Nanobody variants against a Rhizobium/Agrobacterium signal recognition particle protein

An arginine on one of the target's helices sat in the middle of the binding site, met by acidic and aromatic residues from the starting nanobody's three binding loops (CDR1, CDR2 and CDR3). The target was a signal recognition particle protein from the Rhizobium/Agrobacterium group, possibly a single domain of it. All structures were predicted, and the binding changes were computed from them rather than measured.

Target sequence: MKPTLILAPLLMFATAVYAAPDKVSGQIAVQLGTVLAAEDFCGLTYDHKMIEAYIEKNVPADDMGFPSFLELMTSGRKAKQKRMTPSAKAAHCAQISRVAKANGFIR

Starting nanobody: EVQLVESGGGVVQPGGSLRLSCAASGFTLSEYFLYWYRQAAGIERELIASINEADKTMYVDSVKGRFTISRDNSENTMYLQMNSLRAEDTGLYYCTAVDYWFDSDLGLRANAYWGQGTLVTVSS

This is the structural model for those sequences.
């Protein structure tokens, strides 16, 4: 009696553990949109040239949907910020400041 | 516990309409980024519509003007109204709800809930 070799289909990988959106440029839009939404909210001032450089480095030039998707993420994050308590805001802005500094958006 | 459940898929003629539902239990849908994806046989899964925490929407060009994403917070349910359906709209439709935060290592983290999908078949 021979065991049958069964090649299990890996169609529809379980991406529930991974963040949506599925694409790298979508993940960049989430990251950057979160940081951009917090500029005024946290009293920060970003270096616009460093923001442009970050996008040029991390987003393919032919990704025509990225600007609209970035704006979608940024506006949604701004809406969520309006519901923060003062303590949640302080914690959030401390983290945003660290992320912005690590990426060179602020000094 | 925590679930997203899609419903409303089925077989429909070209030019017809369907309304998909994505019902959440165990969490509040209005606090999440919400997406509809579809996957046709032999093709990678495609994001087709998004609605953000401010109810602002975005669609890919192939569905713009035909599909409408919406949310009803009192029912804790997201919808996809699909009109003027075409054969190329055939596929498995998924909803997902995503929240994002930065962890202690300054990394962006996400928690995503996914439904198991609902099948839409557009055939003559």
């Amino acid at each position: 009696m021979k065991p049958t070799l069964i090649l299990a289909p890996l169609l529809m990988f379980a991406t529930a553990v991974y963040a949506a959106p599925d694409k790298v440029s979508g993940q960049i839009a989430v990251q950057l949109g979160t940081v951009l939404a917090a500029e005024d909210f946290c009293g920060l001032t970003y270096d616009h040239k460093m923001i442009e450089a970050y996008i040029e480095k991390n987003v393919p030039a032919d990704d025509m949907g990225f600007p609209s998707f970035l704006e979608l993420m940024t506006s949604g994050r701004k809406a969520k910020q309006k519901r923060m308590t003062p303590s949640a805001k302080a914690a959030h802005c401390a983290q945003i400041s660290r992320v912005a500094k690590a990426n060179g958006f602020i000094r | 516990e925590v679930q997203l459940v899609e419903s409303g898929g089925g077989v429909v003629q070209p030019g017809g309409s369907l309304r998909l539902s994505c019902a959440a239990s165990g969490f509040t849908l209005s606090e999440y980024f919400l997406y509809w994806y579809r996957q046709a046989a032999g093709i990678e899964r495609e994001l087709i519509a998004s609605i953000n925490e401010a109810d602002k929407t975005m669609y890919v060009d192939s569905v713009k003007g035909r599909f409408t994403i919406s949310r009803d917070n009192s029912e804790n349910t997201m919808y996809l109204q699909m009109n003027s359906l075409r054969a190329e709209d055939t596929g498995l439709y998924y909803c997902t709800a995503v929240d994002y935060w930065f962890d202690s290592d300054l990394g962006l983290r996400a928690n995503a809930y996914w439904g198991q999908g609902t099948l839409v078949t557009v055939s003559s």

Numbering ran sequentially along each chain, not by an antibody scheme. Each design was made from the parent, meaning the best design up to that point.

Design 1 changed asparagine 52 to proline in CDR2. Asn52 had rested against the target's Leu72 and Gly76, hydrogen bonding to Ser75 and the Leu72 backbone. With proline included, the binder was predicted to fall far short of the parent. No reliable complex emerged, perhaps because proline lacks a polar side chain and constrains the loop.

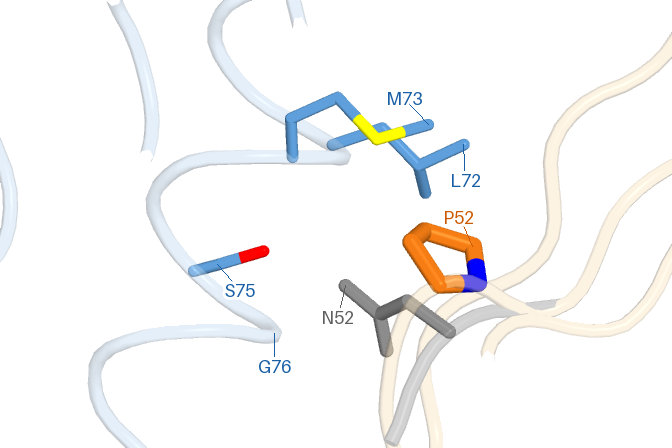
Asparagine 52 (gray) to proline (orange), overlaid on the parent's pose, with target Leu72, Ser75 and Gly76 in blue. Each close-up shows one of several predicted models, with close polar atoms joined by dashes; some don't hold up in repeat predictions, and the text doesn't count them.

Design 2 changed glutamate 53 to aspartate and threonine 57 to tryptophan in CDR2. Glu53 had lain against target Gly76 and formed a salt bridge with Arg77, while Thr57 grazed Leu72. Swapping in the pair left a much weaker predicted binder, with no dependable placement. The shorter acid or the bulky indole could have been responsible.

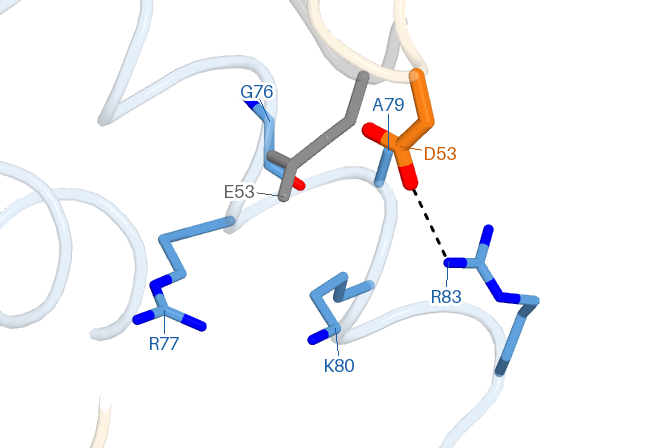
Glutamate 53 to aspartate, with target Gly76, Arg77 and Lys80.

Design 3 combined phenylalanine 33 to glutamate in CDR1 with aspartate 99 to glutamine in CDR3. Phe33 had covered target Met73, Gly76 and Arg77, and Asp99 had paired with Arg77 and Lys80. For this variant, computed affinity declined steeply. Its geometry was uncertain, though burying a charge beside Met73 may have been costly.

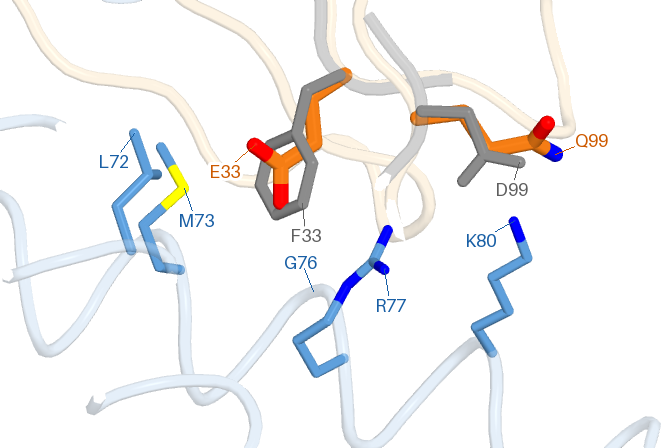
Phenylalanine 33 to glutamate and aspartate 99 to glutamine, overlaid near target Met73, Arg77 and Lys80.

Design 4 changed asparagine 52 to alanine, removing the amide beside target Leu72 and Ser75, and leucine 108 to serine, where CDR3 had met target Val30 and Gln31. The mutations appeared to leave predicted affinity far lower. No trustworthy pose remained, plausibly because both sides of the interface had been trimmed.

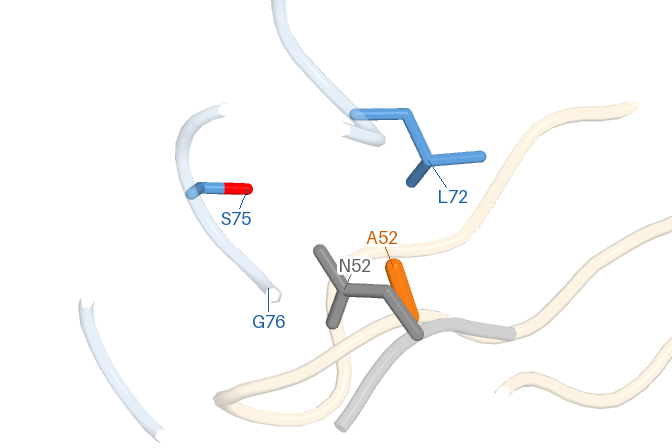
Asparagine 52 to alanine, overlaid near target Leu72, Ser75 and Gly76.

Design 5 changed alanine 54 to leucine in CDR2 and tyrosine 100 to phenylalanine in CDR3. Ala54 had skimmed target Ser75, Gly76 and Ala79. Tyr100 had touched target Val30 and hydrogen bonded to the Ala20 backbone and, through its own backbone, to Arg77. With both included, the binder was expected to underperform the parent. In a shifted pose, Leu54 met target Ala79, and Phe100 lay against Val30, Thr34 and Arg77 without those hydrogen bonds. The added packing apparently did not repay the rearrangement.

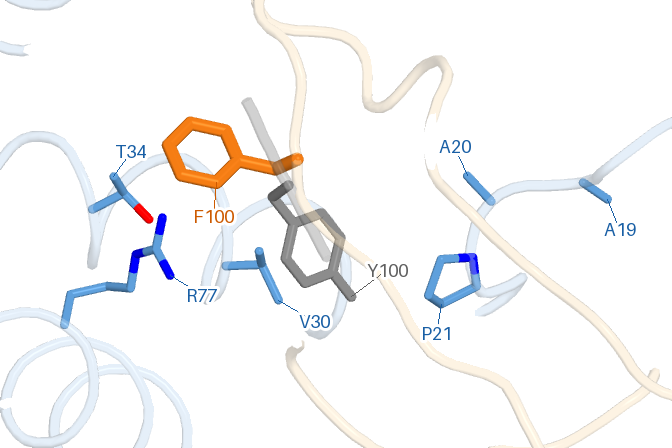
Tyrosine 100 to phenylalanine, with target Ala20, Val30, Thr34 and Arg77.

Design 6 paired glutamate 31 to tryptophan in CDR1 with asparagine 52 to glutamate. Glu31 had only brushed target Lys80 and Arg83, whereas Asn52 fitted against Leu72, Ser75 and Gly76. Swapping these in made a far weaker binder in the model. No clear pose formed, and either larger side chain might have crowded the helix.

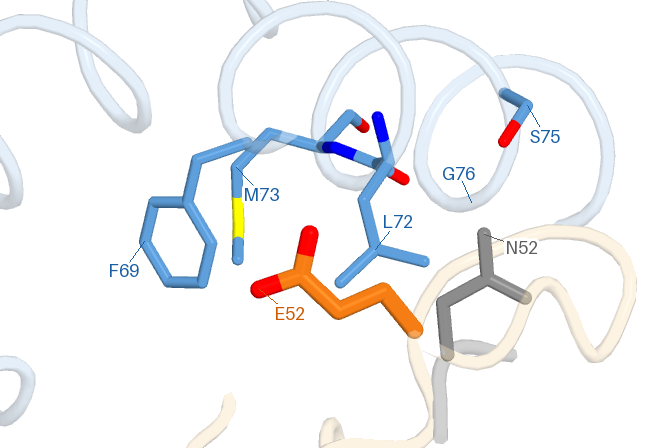
Asparagine 52 to glutamate, overlaid near target Leu72, Ser75 and Gly76.

Design 7 changed phenylalanine 33 to valine and glutamate 53 to proline. Both old residues had contacted target Gly76 and Arg77, with Phe33 also reaching Met73. For this variant, predicted affinity dropped sharply, and the binder could not be placed reliably. Proline removed a charge and may have distorted CDR2, although the pairing did not isolate it.

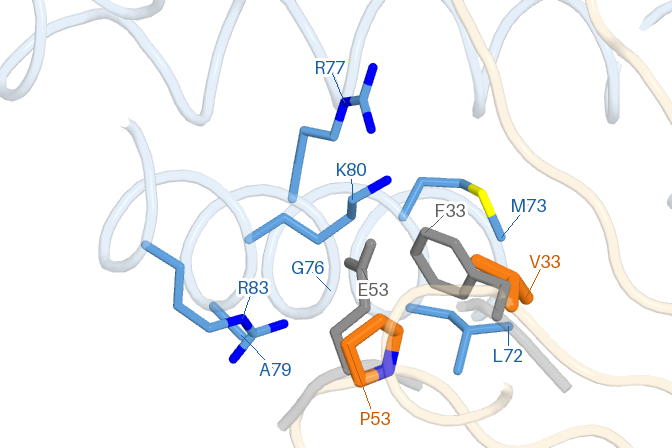
Glutamate 53 to proline and phenylalanine 33 to valine, with target Met73, Gly76 and Arg77.

Design 8 changed methionine 58 to leucine, where CDR2 had leaned on target Phe69 and Leu72. The mutation seemed to leave computed affinity higher, and it was carried forward. Leu58 kept those contacts and added Ser68. As the pose moved, binder Tyr113 reached target Pro3, and binder Tyr100 lost its bond to Ala20. The branched, less flexible side chain probably suited this hydrophobic patch better.

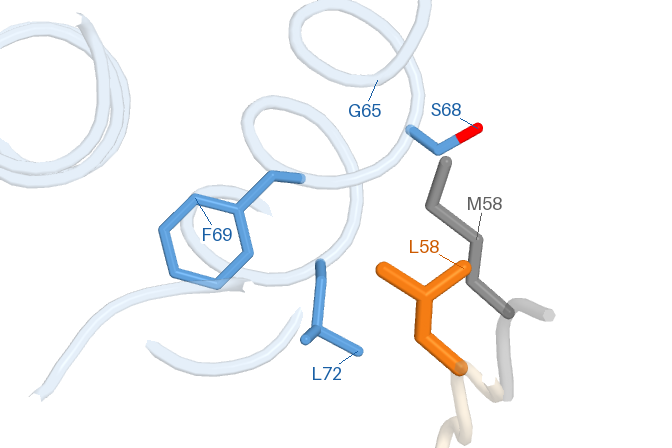
Methionine 58 to leucine, with target Ser68, Phe69 and Leu72.

Design 9 changed asparagine 52 to arginine and aspartate 99 to tyrosine. The amide had bonded to target Leu72 and Ser75, and the acid to Arg77 and Lys80. As long as it carried both mutations, the binder was predicted to trail the parent badly. It had no credible pose, and arginine was probably too large so near the helix.

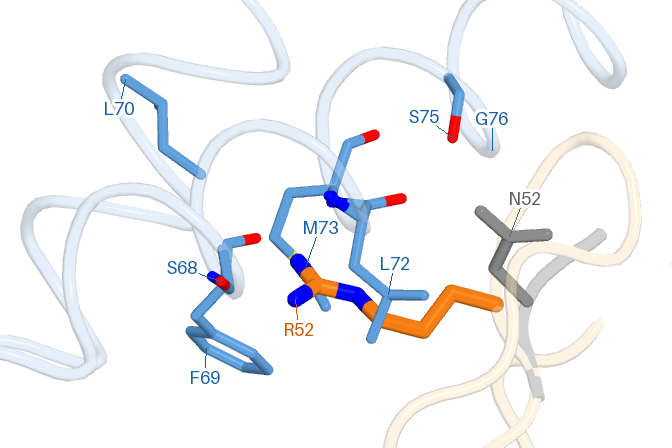
Asparagine 52 to arginine, overlaid near target Leu72, Met73, Ser75 and Gly76.

Design 10 changed asparagine 52 to serine and lysine 56 to leucine in CDR2. Asn52 had bonded to target Leu72 and Ser75, which Lys56 scarcely reached. Swapping in the pair weakened predicted binding. Ser52 kept only packing against Leu72, and Leu56 met target Glu71 and Leu72. The pose shifted, and the losses included binder Leu58's contact with Leu72. Serine seemed small enough to fit but too short to reproduce the amide's bonds.

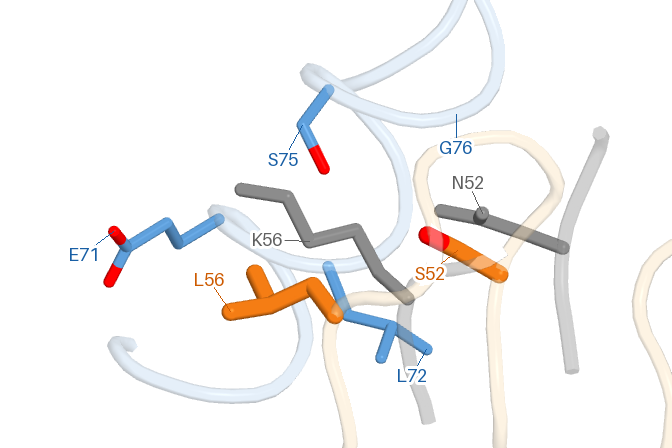
Asparagine 52 to serine and lysine 56 to leucine, with target Glu71, Leu72 and Ser75.

Design 11 changed only asparagine 52 to leucine, at the contact with target Leu72, Ser75 and Gly76. For this variant, modelled affinity declined greatly, with no settled pose. Leucine is roughly asparagine's shape, which suggested that the position needed polar bonding as well as fit.

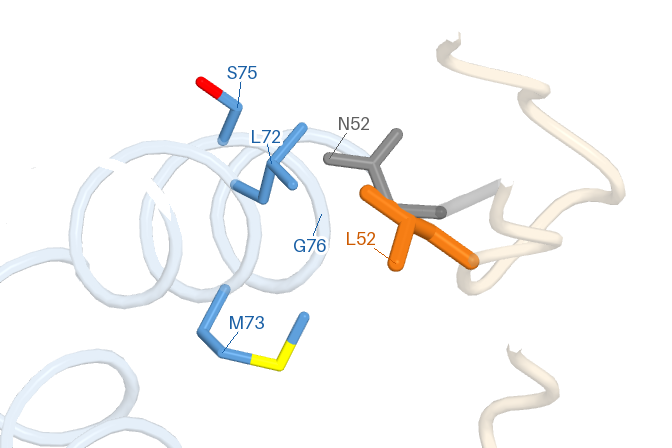
Asparagine 52 to leucine, with target Leu72, Ser75 and Gly76.

Design 12 combined asparagine 52 to histidine, facing target Leu72 and Ser75, with phenylalanine 102 to tryptophan in CDR3. Phe102 had nestled among target Gln31, Thr34, Val35 and Val99. Together they appeared to leave predicted affinity much lower. The complex was unresolved, and either ring could have been too big for its site.

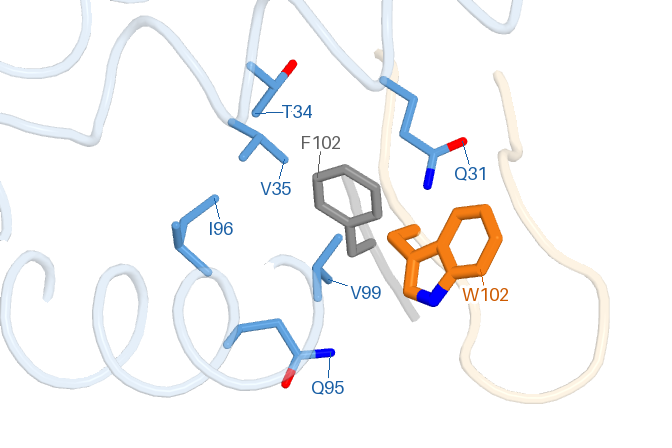
Phenylalanine 102 to tryptophan, overlaid near target Thr34, Val35, Ile96 and Val99.

Design 13 changed aspartate 99 to glutamate, lengthening the acid that had paired with target Arg77 and Lys80. With glutamate included, the binder was expected to track the parent closely, and the parent was kept. Glu99 made no lasting target contact, while binder Tyr35 gained target Phe69 and binder Ser30 and Tyr113 lost their contacts. The salt bridges may have contributed little overall, or their loss was offset.

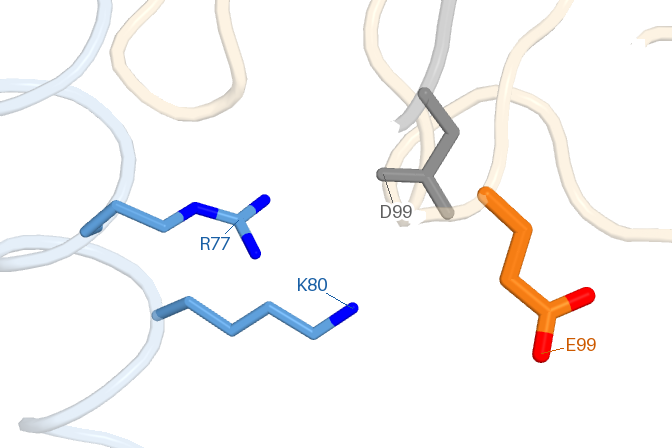
Aspartate 99 to glutamate, with target Arg77 and Lys80.

Design 14 changed glutamate 31 to aspartate and, in CDR3, alanine 112 to glutamate. In this parent, Glu31 had a salt bridge to target Arg83 and a backbone hydrogen bond to Lys80, while Ala112 grazed target Leu5. Swapping in both gave a stronger predicted binder, which became the parent. In a shifted pose, Asp31 kept the salt bridge, Glu112 met target Ala19, and binder Tyr35 gained target Phe69, while binder Tyr113 left Pro3. Better seating may have helped, but neither mutation could be credited alone.

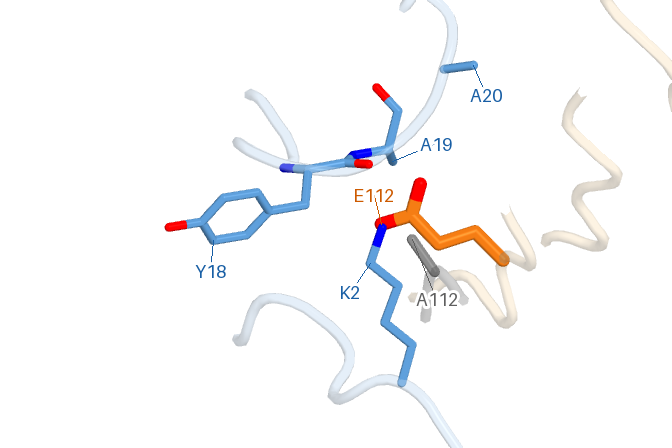
Alanine 112 to glutamate, with target Tyr18, Ala19 and Ala20.

Design 15 changed asparagine 52 to aspartate, replacing the amide that had bonded to target Ser75 and the Leu72 backbone. For this variant, computed affinity fell drastically, and no convincing pose was found. Aspartate matches the shape but cannot donate a hydrogen bond to a backbone carbonyl, so the missing donor or the new charge was the likely cause.

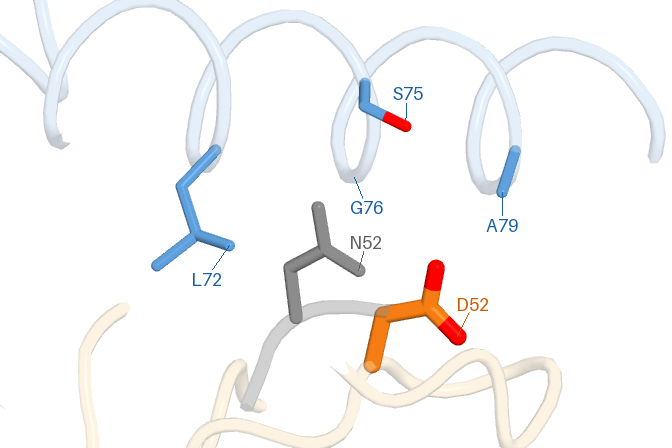
Asparagine 52 to aspartate, with target Leu72, Ser75 and Gly76.

Design 16 changed alanine 110 to serine, at a CDR3 position with no persistent target contact. It seemed to leave predicted affinity where it was, and was not retained. The pose moved, but Ser110 also stayed unengaged, presumably giving its hydroxyl little to do.

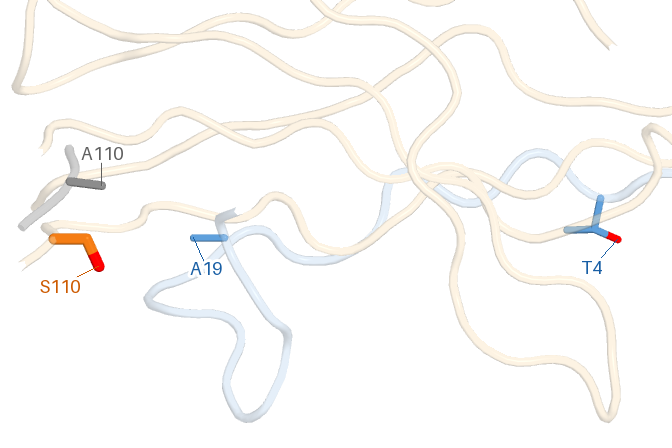
Alanine 110 to serine, with target Thr4 and Ala19.

Design 17 changed phenylalanine 33 to valine and glycine 107 to glutamine. Phe33 had pressed on target Met73, Gly76 and Arg77, while Gly107 in CDR3 had no regular partner. With both included, the binder was predicted to outbind the parent by a wide margin, and both were kept. Val33 only brushed Met73 and Arg77, and Gln107 made no stable contact, so the contacts did not explain the gain. Relief of crowding or a less flexible CDR3 was possible. The tolerance of valine here also pointed toward proline as the problem in design 7.

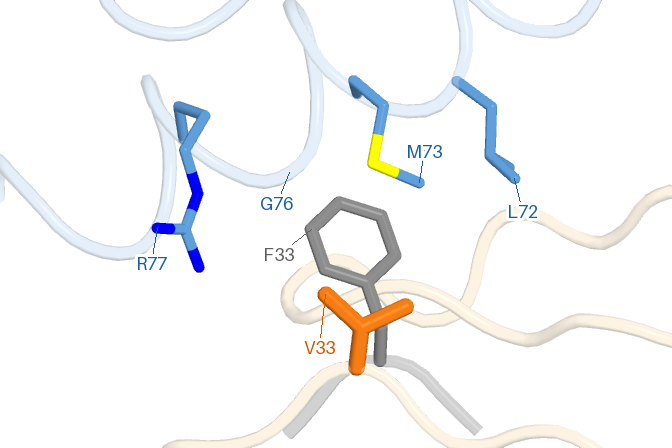
Phenylalanine 33 to valine, with target Met73, Gly76 and Arg77.

Design 18 changed aspartate 103 to serine and leucine 108 to tyrosine in CDR3. The Asp103 backbone had bonded to target Gln95, and Leu108 had rested on Val30 and Gln31. Swapping these in left a weaker predicted binder. Ser103 hardly reached Gln95, and Tyr108 lay on target Gln27 and Val30. Binder Val33 gained target Met73, but binder Phe102 and Leu106 lost Ile96 and Arg98 respectively, suggesting that CDR3 had loosened against that helix.

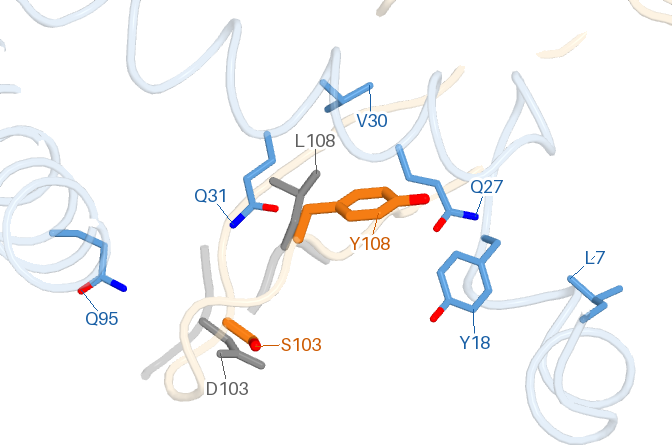
Leucine 108 to tyrosine and aspartate 103 to serine, with target Gln27, Val30, Gln31 and Gln95.

Design 17 was the best overall, with predicted binding far stronger than at the start. It carried glutamate 31 to aspartate, phenylalanine 33 to valine, methionine 58 to leucine, glycine 107 to glutamine and alanine 112 to glutamate.

Final nanobody: EVQLVESGGGVVQPGGSLRLSCAASGFTLSDYVLYWYRQAAGIERELIASINEADKTLYVDSVKGRFTISRDNSENTMYLQMNSLRAEDTGLYYCTAVDYWFDSDLQLRANEYWGQGTLVTVSS

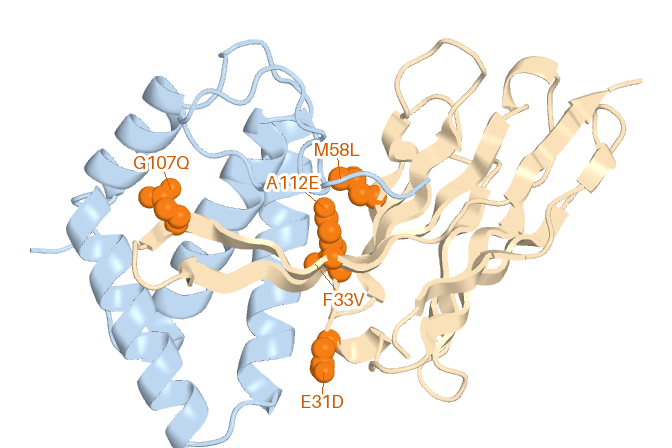
The whole final complex, with the target pale blue, the binder pale orange and side chains that differ from the start as orange spheres.

The predictions most clearly favored asparagine at binder position 52, a compact, neutral amide bonding to target Ser75 and the Leu72 backbone. Proline, leucine and aspartate were each very costly alone, and every paired replacement also lost ground. Nearby, leucine was preferred to methionine at position 58, against target Phe69 and Leu72. Binder acids at 31, 53 and 99 faced the basic stretch of target Arg77, Lys80 and Arg83, although position 99 accepted glutamate without its salt bridges.

In CDR3, the favored design kept Tyr100, Phe102, Leu106 and Leu108 on the largely hydrophobic surface around target Val30, Val35, Ile96 and Val99, with backbone bonds to Gln95. Binder Tyr35, Tyr37, Arg45 and Glu112 held the target loop from Ala19 to Asp22. Valine at 33 with glutamine at 107, and aspartate at 31 with glutamate at 112, were supported only as pairs. The predictions argued against replacing Asn52 and, less certainly because the mutations came in combination, against proline at 53, an acid at 33 and larger aromatics at 102 or 108.